Designing a nanobody against a guanylate kinase-like protein

Our target was a guanylate kinase-like domain-containing protein from the alga Emiliania huxleyi, or possibly one domain of it. The site combined a helical surface rich in alanine, a helical stretch bearing glutamine and arginine, and neighbouring loops with polar and acidic residues.

The target sequence: MGEHVSVVVLVGPSGAGKSTLQDAVAARHPDRVLRAVSHTTRAPREGEVDGREYNFVDRAAFEALANAGAFVETAEYSGNQYGSGATARQAAQQGKVCLQVLEPKGAESFRRLRDELGCRFVFVTAPREELVKRI

The starting nanobody: QVKLEESGGGLVQAGGSLRLSCAASGRIEEILVMGWFRQTPGKERELVAAINWDGSKTHYADSVKGRFTISRDNAKSTVYLQMNSLKPEDTAVYYCAAIIVRGGGKYWGPGTQVTVSS

Co-folded model of the target and the binder:
Amino acid sequence: MGEHVSVVVLVGPSGAGKSTLQDAVAARHPDRVLRAVSHTTRAPREGEVDGREYNFVDRAAFEALANAGAFVETAEYSGNQYGSGATARQAAQQGKVCLQVLEPKGAESFRRLRDELGCRFVFVTAPREELVKRI
Amino acid sequence: QVKLEESGGGLVQAGGSLRLSCAASGRIEEILVMGWFRQTPGKERELVAAINWDGSKTHYADSVKGRFTISRDNAKSTVYLQMNSLKPEDTAVYYCAAIIVRGGGKYWGPGTQVTVSS
Repeated sequence: MGEHVSVVVLVGPSGAGKSTLQDAVAARHPDRVLRAVSHTTRAPREGEVDGREYNFVDRAAFEALANAGAFVETAEYSGNQYGSGATARQAAQQGKVCLQVLEPKGAESFRRLRDELGCRFVFVTAPREELVKRI
Repeated sequence: QVKLEESGGGLVQAGGSLRLSCAASGRIEEILVMGWFRQTPGKERELVAAINWDGSKTHYADSVKGRFTISRDNAKSTVYLQMNSLKPEDTAVYYCAAIIVRGGGKYWGPGTQVTVSS
């Protein structure tokens, strides 16, 4: 697994264009790349689309996913649960690559899974156009 | 789409055993977790057991630990629930569920009745 890459983590400061880069790469490689989407038990807000902002699940489904190890991290906020990393595990299962956007503190959890998931970290400090060419 | 079909339910005396099977078909490569839920009339479905994509991690409700075992075949298309030392309180409709990453995707089978008599 260390030589097989299943997760590319885009890490960098707010406003560096990480999400724009994520979207561009995923759109260019739709059969091989999965955009990471977290799970939540909260209801969708007006204008949100299931599978875009979050994967919206009920509490029972969230608990089954969490207890079976589908998430890298979970958190609770305002009575709702949030879980990240399921897309990365799906990508590994399917032989695809998950693009995960994280702030530096969140990247530590994925770093501990480097050998399990084949993570690579890309620090985003360059203009969007240059980074898209590299992927 | 994922389609699930359960089998193996029935009537059994307390202390007995049953083995439930759930066959998944369709886009099974998207499944991250399969599991069993159960429901009695007028109550919400409760999680009984879950197993992850490669079978390496399982979870059980406290009420069934030590008595029920969830397993998955090598193709990961069929999940089993071995239910031993059954109690009348285990009487319920048992539903197989498959949980995928995308879009609140939880697929249910039609359910199989398990009835445990005293």

All structures and outcomes here were computed rather than measured, and real binding may differ. Residues are numbered sequentially along each chain, not by an antibody scheme. Every mutation was made in the binder, on the best design so far, which we will call the reference.

Variant 1. When Lys57 to Tyr and Val101 to Leu were made together, predicted binding went down. Lys57, in CDR2, had rested against target Ala68 and Gly69. Val101, in CDR3, had touched target Ala86 and Gln90 and made backbone hydrogen bonds to target His39 and Asn55. The variant could not be placed reliably, so neither mutation could be singled out, and both were dropped.

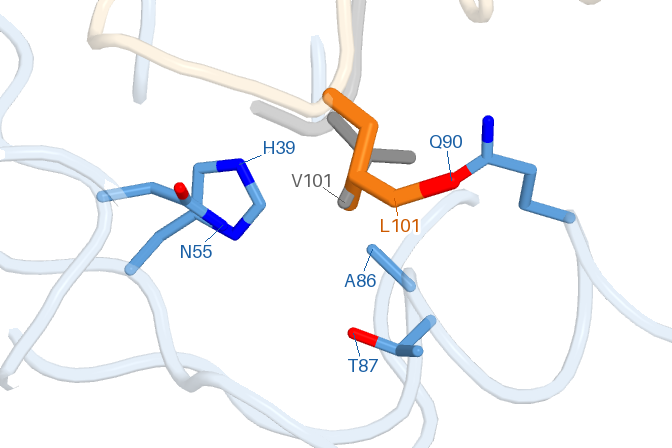
Val101 to Leu near target His39, Asn55, Ala86 and Gln90, with the old side chain gray, the new one orange and target residues blue. These views use one predicted model apiece and draw its polar contacts as dashes; the text counts only contacts that most of the models share.

Variant 2. Introduced into the reference, Ile99 to Phe tightened predicted binding. This CDR3 isoleucine had lain against target Ala61 and Leu65, and the ring kept both while reaching Ala64. Alanines leave a shallow, nonpolar surface, which a flat ring probably covered more fully. Although binder Val101 lost its hydrogen bond to target His39, this became the reference.

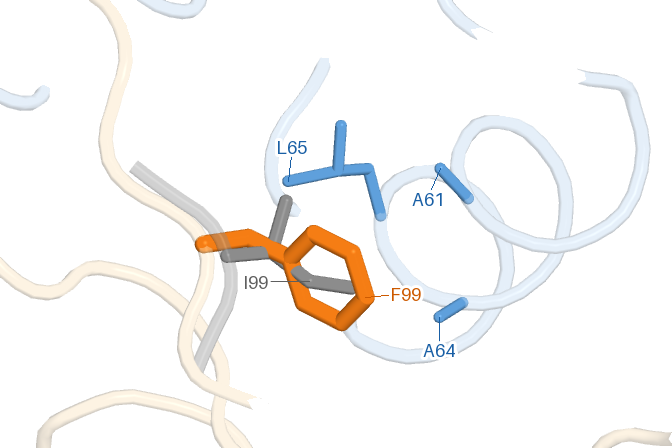
Ile99 to Phe beside target Ala61, Ala64 and Leu65.

Variant 3. Following Ile31 to Arg and Phe99 to Tyr, the target was expected to be bound far more weakly. Ile31, in CDR1, had only grazed target Gln93, while Phe99 had covered the nonpolar patch. No dependable arrangement emerged for the variant. Either the new charge or a hydroxyl at that patch might have been responsible, and we kept neither.

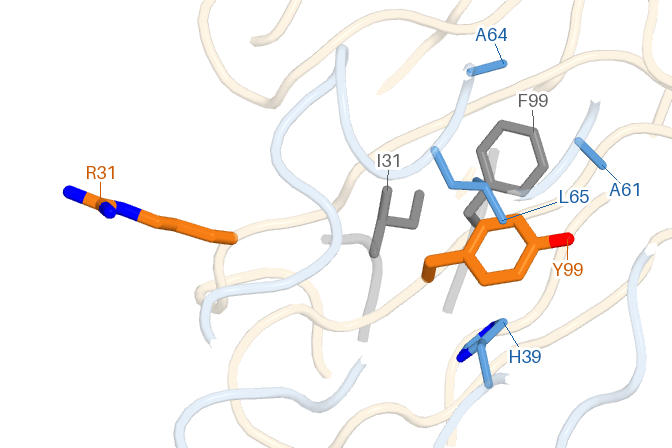
Ile31 to Arg and Phe99 to Tyr, with target His39, Ala61, Ala64 and Leu65.

Variant 4. Ala50 to Phe was a loss for predicted binding. The small CDR2 alanine had sat against target Ala64, yet the much larger ring hardly reached that residue. Presumably there was too little room for it to settle against the helix. Alanine stayed.

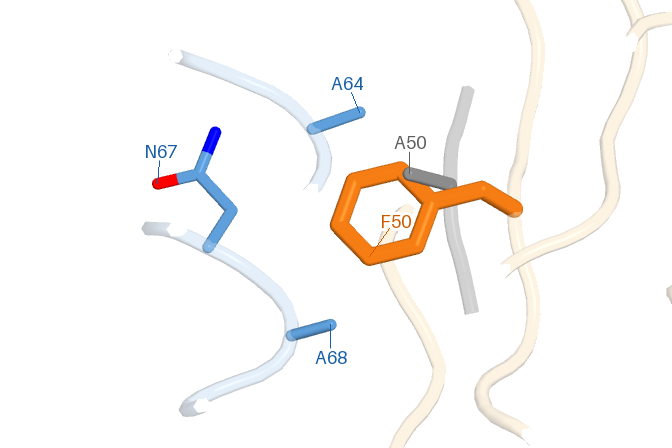
Ala50 to Phe near target Ala64, Asn67 and Ala68.

Variant 5. The thing to know about Gly104 to Leu was that it left the modelled interaction about as strong as before. This CDR3 glycine had brushed target Asp50 and Asn55, and leucine made a backbone hydrogen bond to Asp50. Binder Phe37 gained contact with target Ala64, but binder Asn52 lost target Ala68. These shifts may have cancelled, and the reference stood.

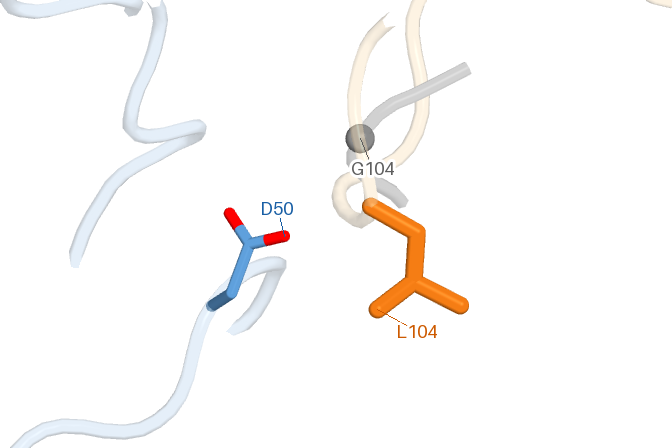
Gly104 to Leu beside target Asp50.

Variant 6. The Val33 to Ile variant's predicted grip was looser than before. Valine, in CDR1, had touched target Leu65 and Ala68, and isoleucine kept these and added Ala70. The contacts did not explain the loss, though the extra carbon may have crowded a snug fit. We retained valine.

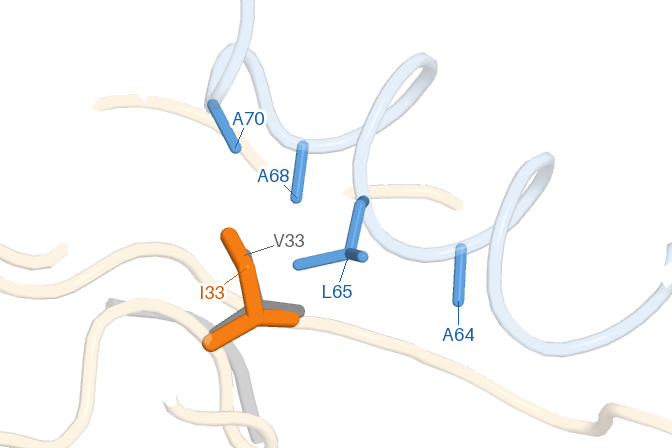
Val33 to Ile among target Ala64, Leu65, Ala68 and Ala70.

Variant 7. When Arg102 to Thr was made, predicted binding went up. Both residues at this CDR3 position only skimmed target Asn55 and Gln90, so the contacts offered no explanation. Perhaps it helped to remove a long, charged side chain that had no firm partner. Thr102 was carried forward.

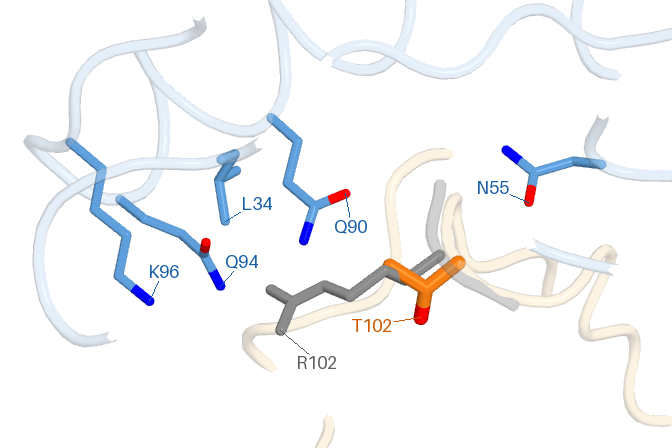
Arg102 to Thr, with target Leu34, Asn55, Gln90, Gln94 and Lys96.

Variant 8. Engineered into the reference, Ile31 to Thr and Gly103 to Ser tightened computed binding. Ile31 had made a backbone hydrogen bond to target Gln93, whereas threonine had no lasting contact. In CDR3, the backbone bond from position 103 moved from target Asn55 to His39, and binder Val101 also let go of Asn55. The loop may have settled more favorably, but neither mutation could be credited alone. Both entered the reference.

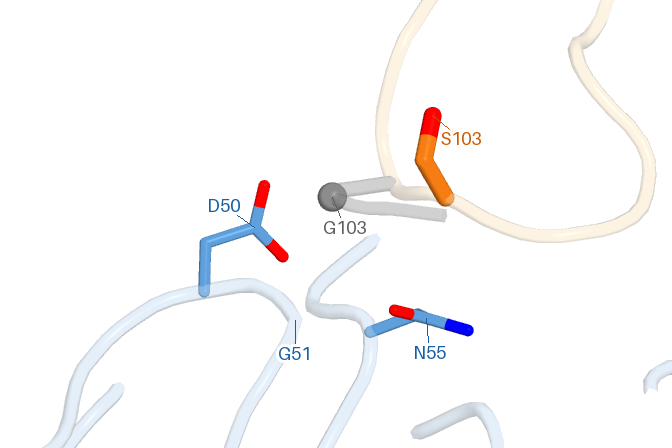
Gly103 to Ser, with target Asp50, Gly51 and Asn55.

Variant 9. Following Lys57 to Arg and Phe99 to His, the target was predicted to be held less well. Arginine touched target Ala68 and Gly69 just as lysine had. Histidine kept target Ala61 and Leu65 but lost Ala64, while binder Val101 regained its bond to target Asn55. The smaller, more polar ring was a plausible cause, though it was never tested alone. The pair was discarded.

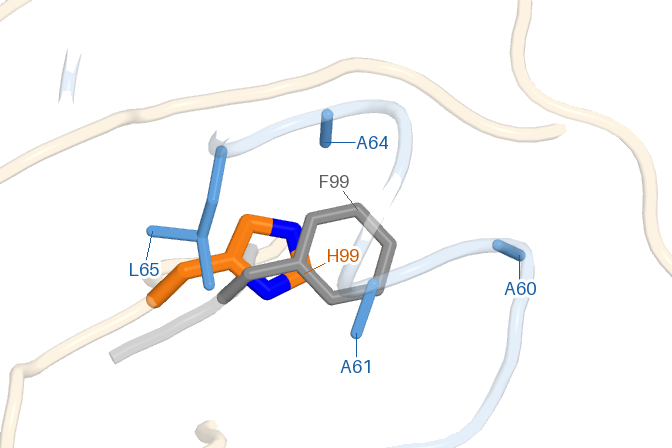
Phe99 to His beside target Ala60, Ala61, Ala64 and Leu65.

Variant 10. Thr102 to Leu was about neutral for predicted binding. Threonine by now rested against target Gln90, and leucine added Leu34. Binder Val101 also came to lie against target His39, and binder Lys106 hydrogen-bonded to the backbone of target Phe56. The added contacts brought no clear benefit, suggesting that this position tolerated different uncharged side chains. Threonine remained.

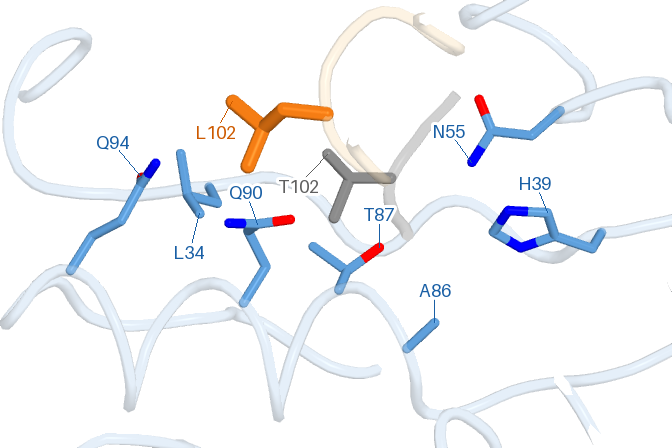
Thr102 to Leu near target Leu34, Asn55, Thr87 and Gln90.

Variant 11. The point about His59 to Asn was that it left the predicted interaction essentially alone. Both polar side chains at this CDR2 position lay against target Asn67, which binder Leu47 now touched too. The ring seemed dispensable, but with no clear gain the reference was unchanged.

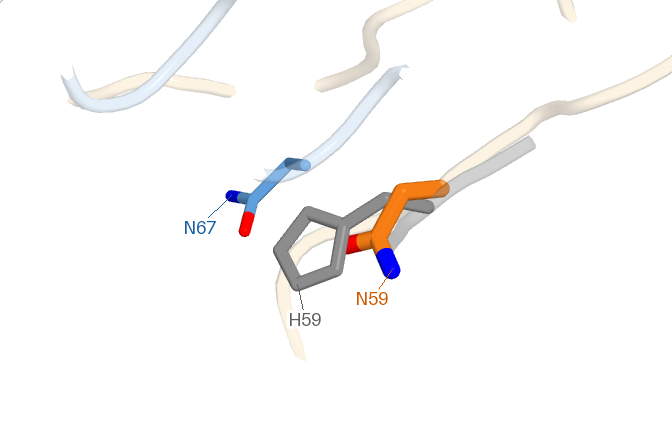
His59 to Asn beside target Asn67.

Variant 12. The Ala50 to Trp variant's modelled grip was far looser than before. Alanine had been in slight contact with target Ala64 and Ala68, and with tryptophan the complex could not be modelled with confidence. Phenylalanine had already hurt here, so the still larger ring reinforced the inference that space was tight. Again we kept alanine.

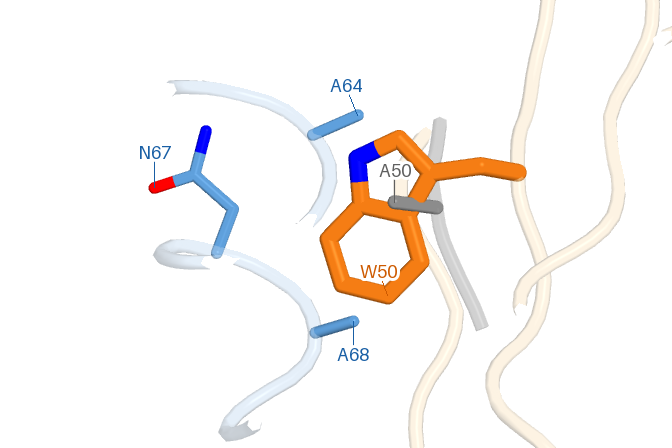
Ala50 to Trp near target Ala64, Asn67 and Ala68.

Variant 13. When Asn52 to Ile was made, predicted binding fell sharply. This CDR2 asparagine had sat against target Ala68, whereas isoleucine made only glancing contact with Ala68, Gly69, Ala70 and Arg89. Binder Val101 recovered its bond to target Asn55, but that did not compensate. A branched, nonpolar side chain may have fitted poorly or disturbed the loop's shape. Asparagine stayed.

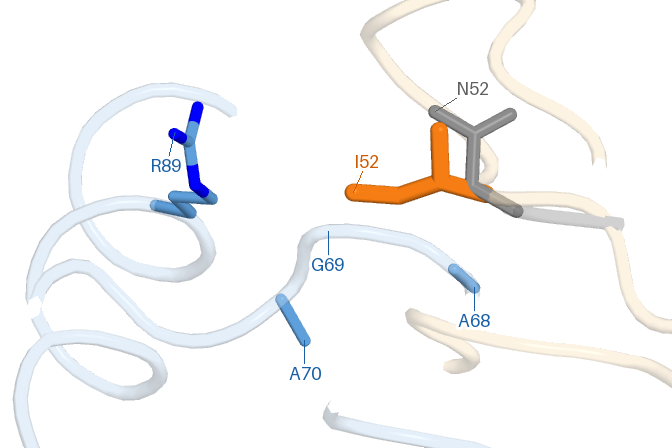
Asn52 to Ile, with target Ala68, Gly69, Ala70 and Arg89.

Variant 14. Introduced into the reference, Ile51 to Ala roughly preserved predicted binding. Either residue at this CDR2 position scarcely met target Ala68, although in the variant binder Val101 gained contact with target His39. The side chain probably contributed little to the interface, and the mutation was not adopted.

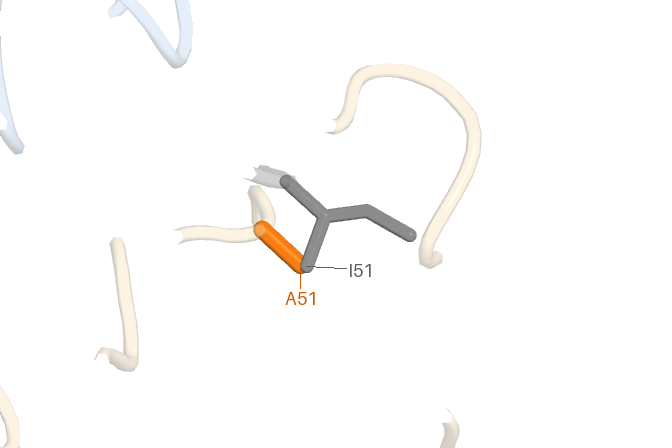
Ile51 to Ala, with no target residue near enough to be drawn.

Variant 15. Following Val101 to Leu, the target was expected to be bound better than by the reference. Valine had touched target Ala86, and leucine extended to Ala70, Arg89 and Gln90 while keeping the backbone bond to His39. Its extra reach probably filled space along the nonpolar parts of those side chains. Binder Thr31 also gained a hydrogen bond to target Gln90, and binder Gly104 a backbone bond to target Asp50. This became the reference. The same mutation had been in variant 1, where either the accompanying Tyr57 or the earlier background could explain the different result.

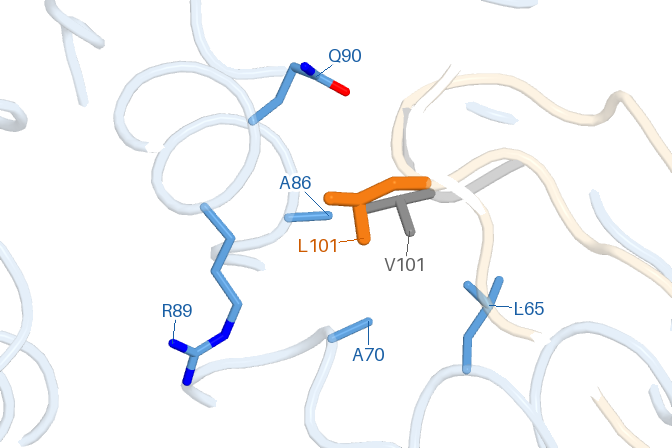
Val101 to Leu among target Leu65, Ala70, Ala86, Arg89 and Gln90.

Variant 16. Asp54 to Leu was a large loss for predicted binding. The CDR2 aspartate had no persistent target contact, and leucine merely brushed target Gln93. Binder Thr102 gained target Thr87, but binder Gly104 lost its bond to target Asp50. These changes hardly accounted for so large a fall. Aspartate often stabilizes turns and may have supported this loop, and it was retained.

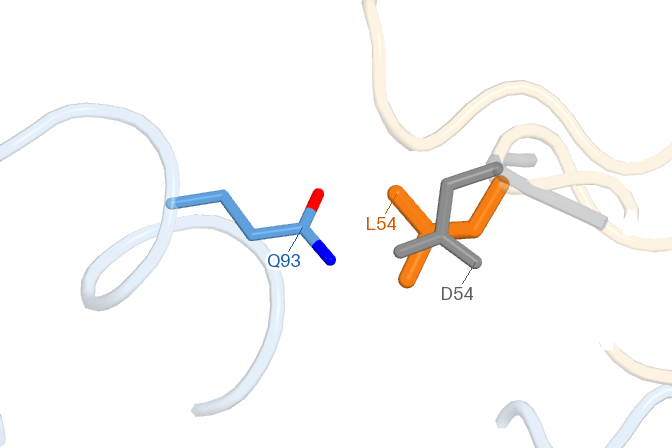
Asp54 to Leu near target Gln93.

The best design was therefore variant 15, carrying Ile31 to Thr, Ile99 to Phe, Val101 to Leu, Arg102 to Thr and Gly103 to Ser. Its interface was modelled with confidence, and it was predicted to bind far better than the starting nanobody.

The final sequence: QVKLEESGGGLVQAGGSLRLSCAASGRIEETLVMGWFRQTPGKERELVAAINWDGSKTHYADSVKGRFTISRDNAKSTVYLQMNSLKPEDTAVYYCAAFILTSGGKYWGPGTQVTVSS

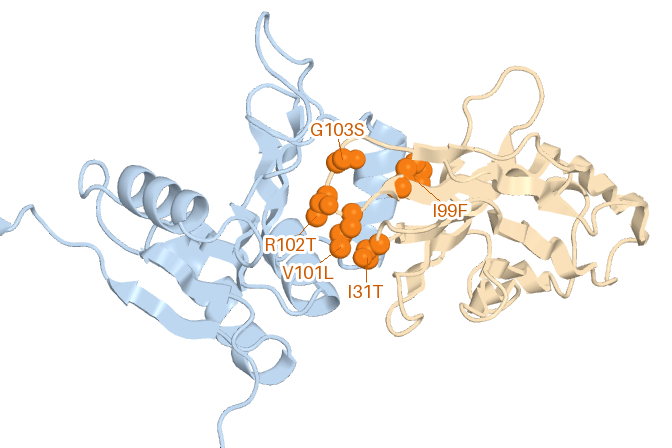
The final complex, with the target pale blue, the binder pale orange and side chains that differ from the start as orange spheres.

So what did this target want? The predictions favored nonpolar coverage from CDR3, with phenylalanine at binder position 99 over target Ala61, Ala64 and Leu65, and leucine at 101 against target Ala70, Ala86, Arg89 and Gln90. Binder Val33, Phe37, Leu47 and Trp53 completed the nonpolar surface. Polar anchors joined binder Lys106 to target Asp58 by a salt bridge, Thr31 to target Gln90, and the backbones of Leu101 and Gly104 to target His39 and Asp50.

The predictions also favored an uncharged residue at binder position 102, a small one at 50, and polar Asn52 and Asp54, while positions 51, 59 and 104 tolerated the changes tried. They argued against large rings at 50, isoleucine at 33 or 52, leucine at 54 and, less certainly, more polar rings at 99. Added bulk seemed to pay only where the target had room for it.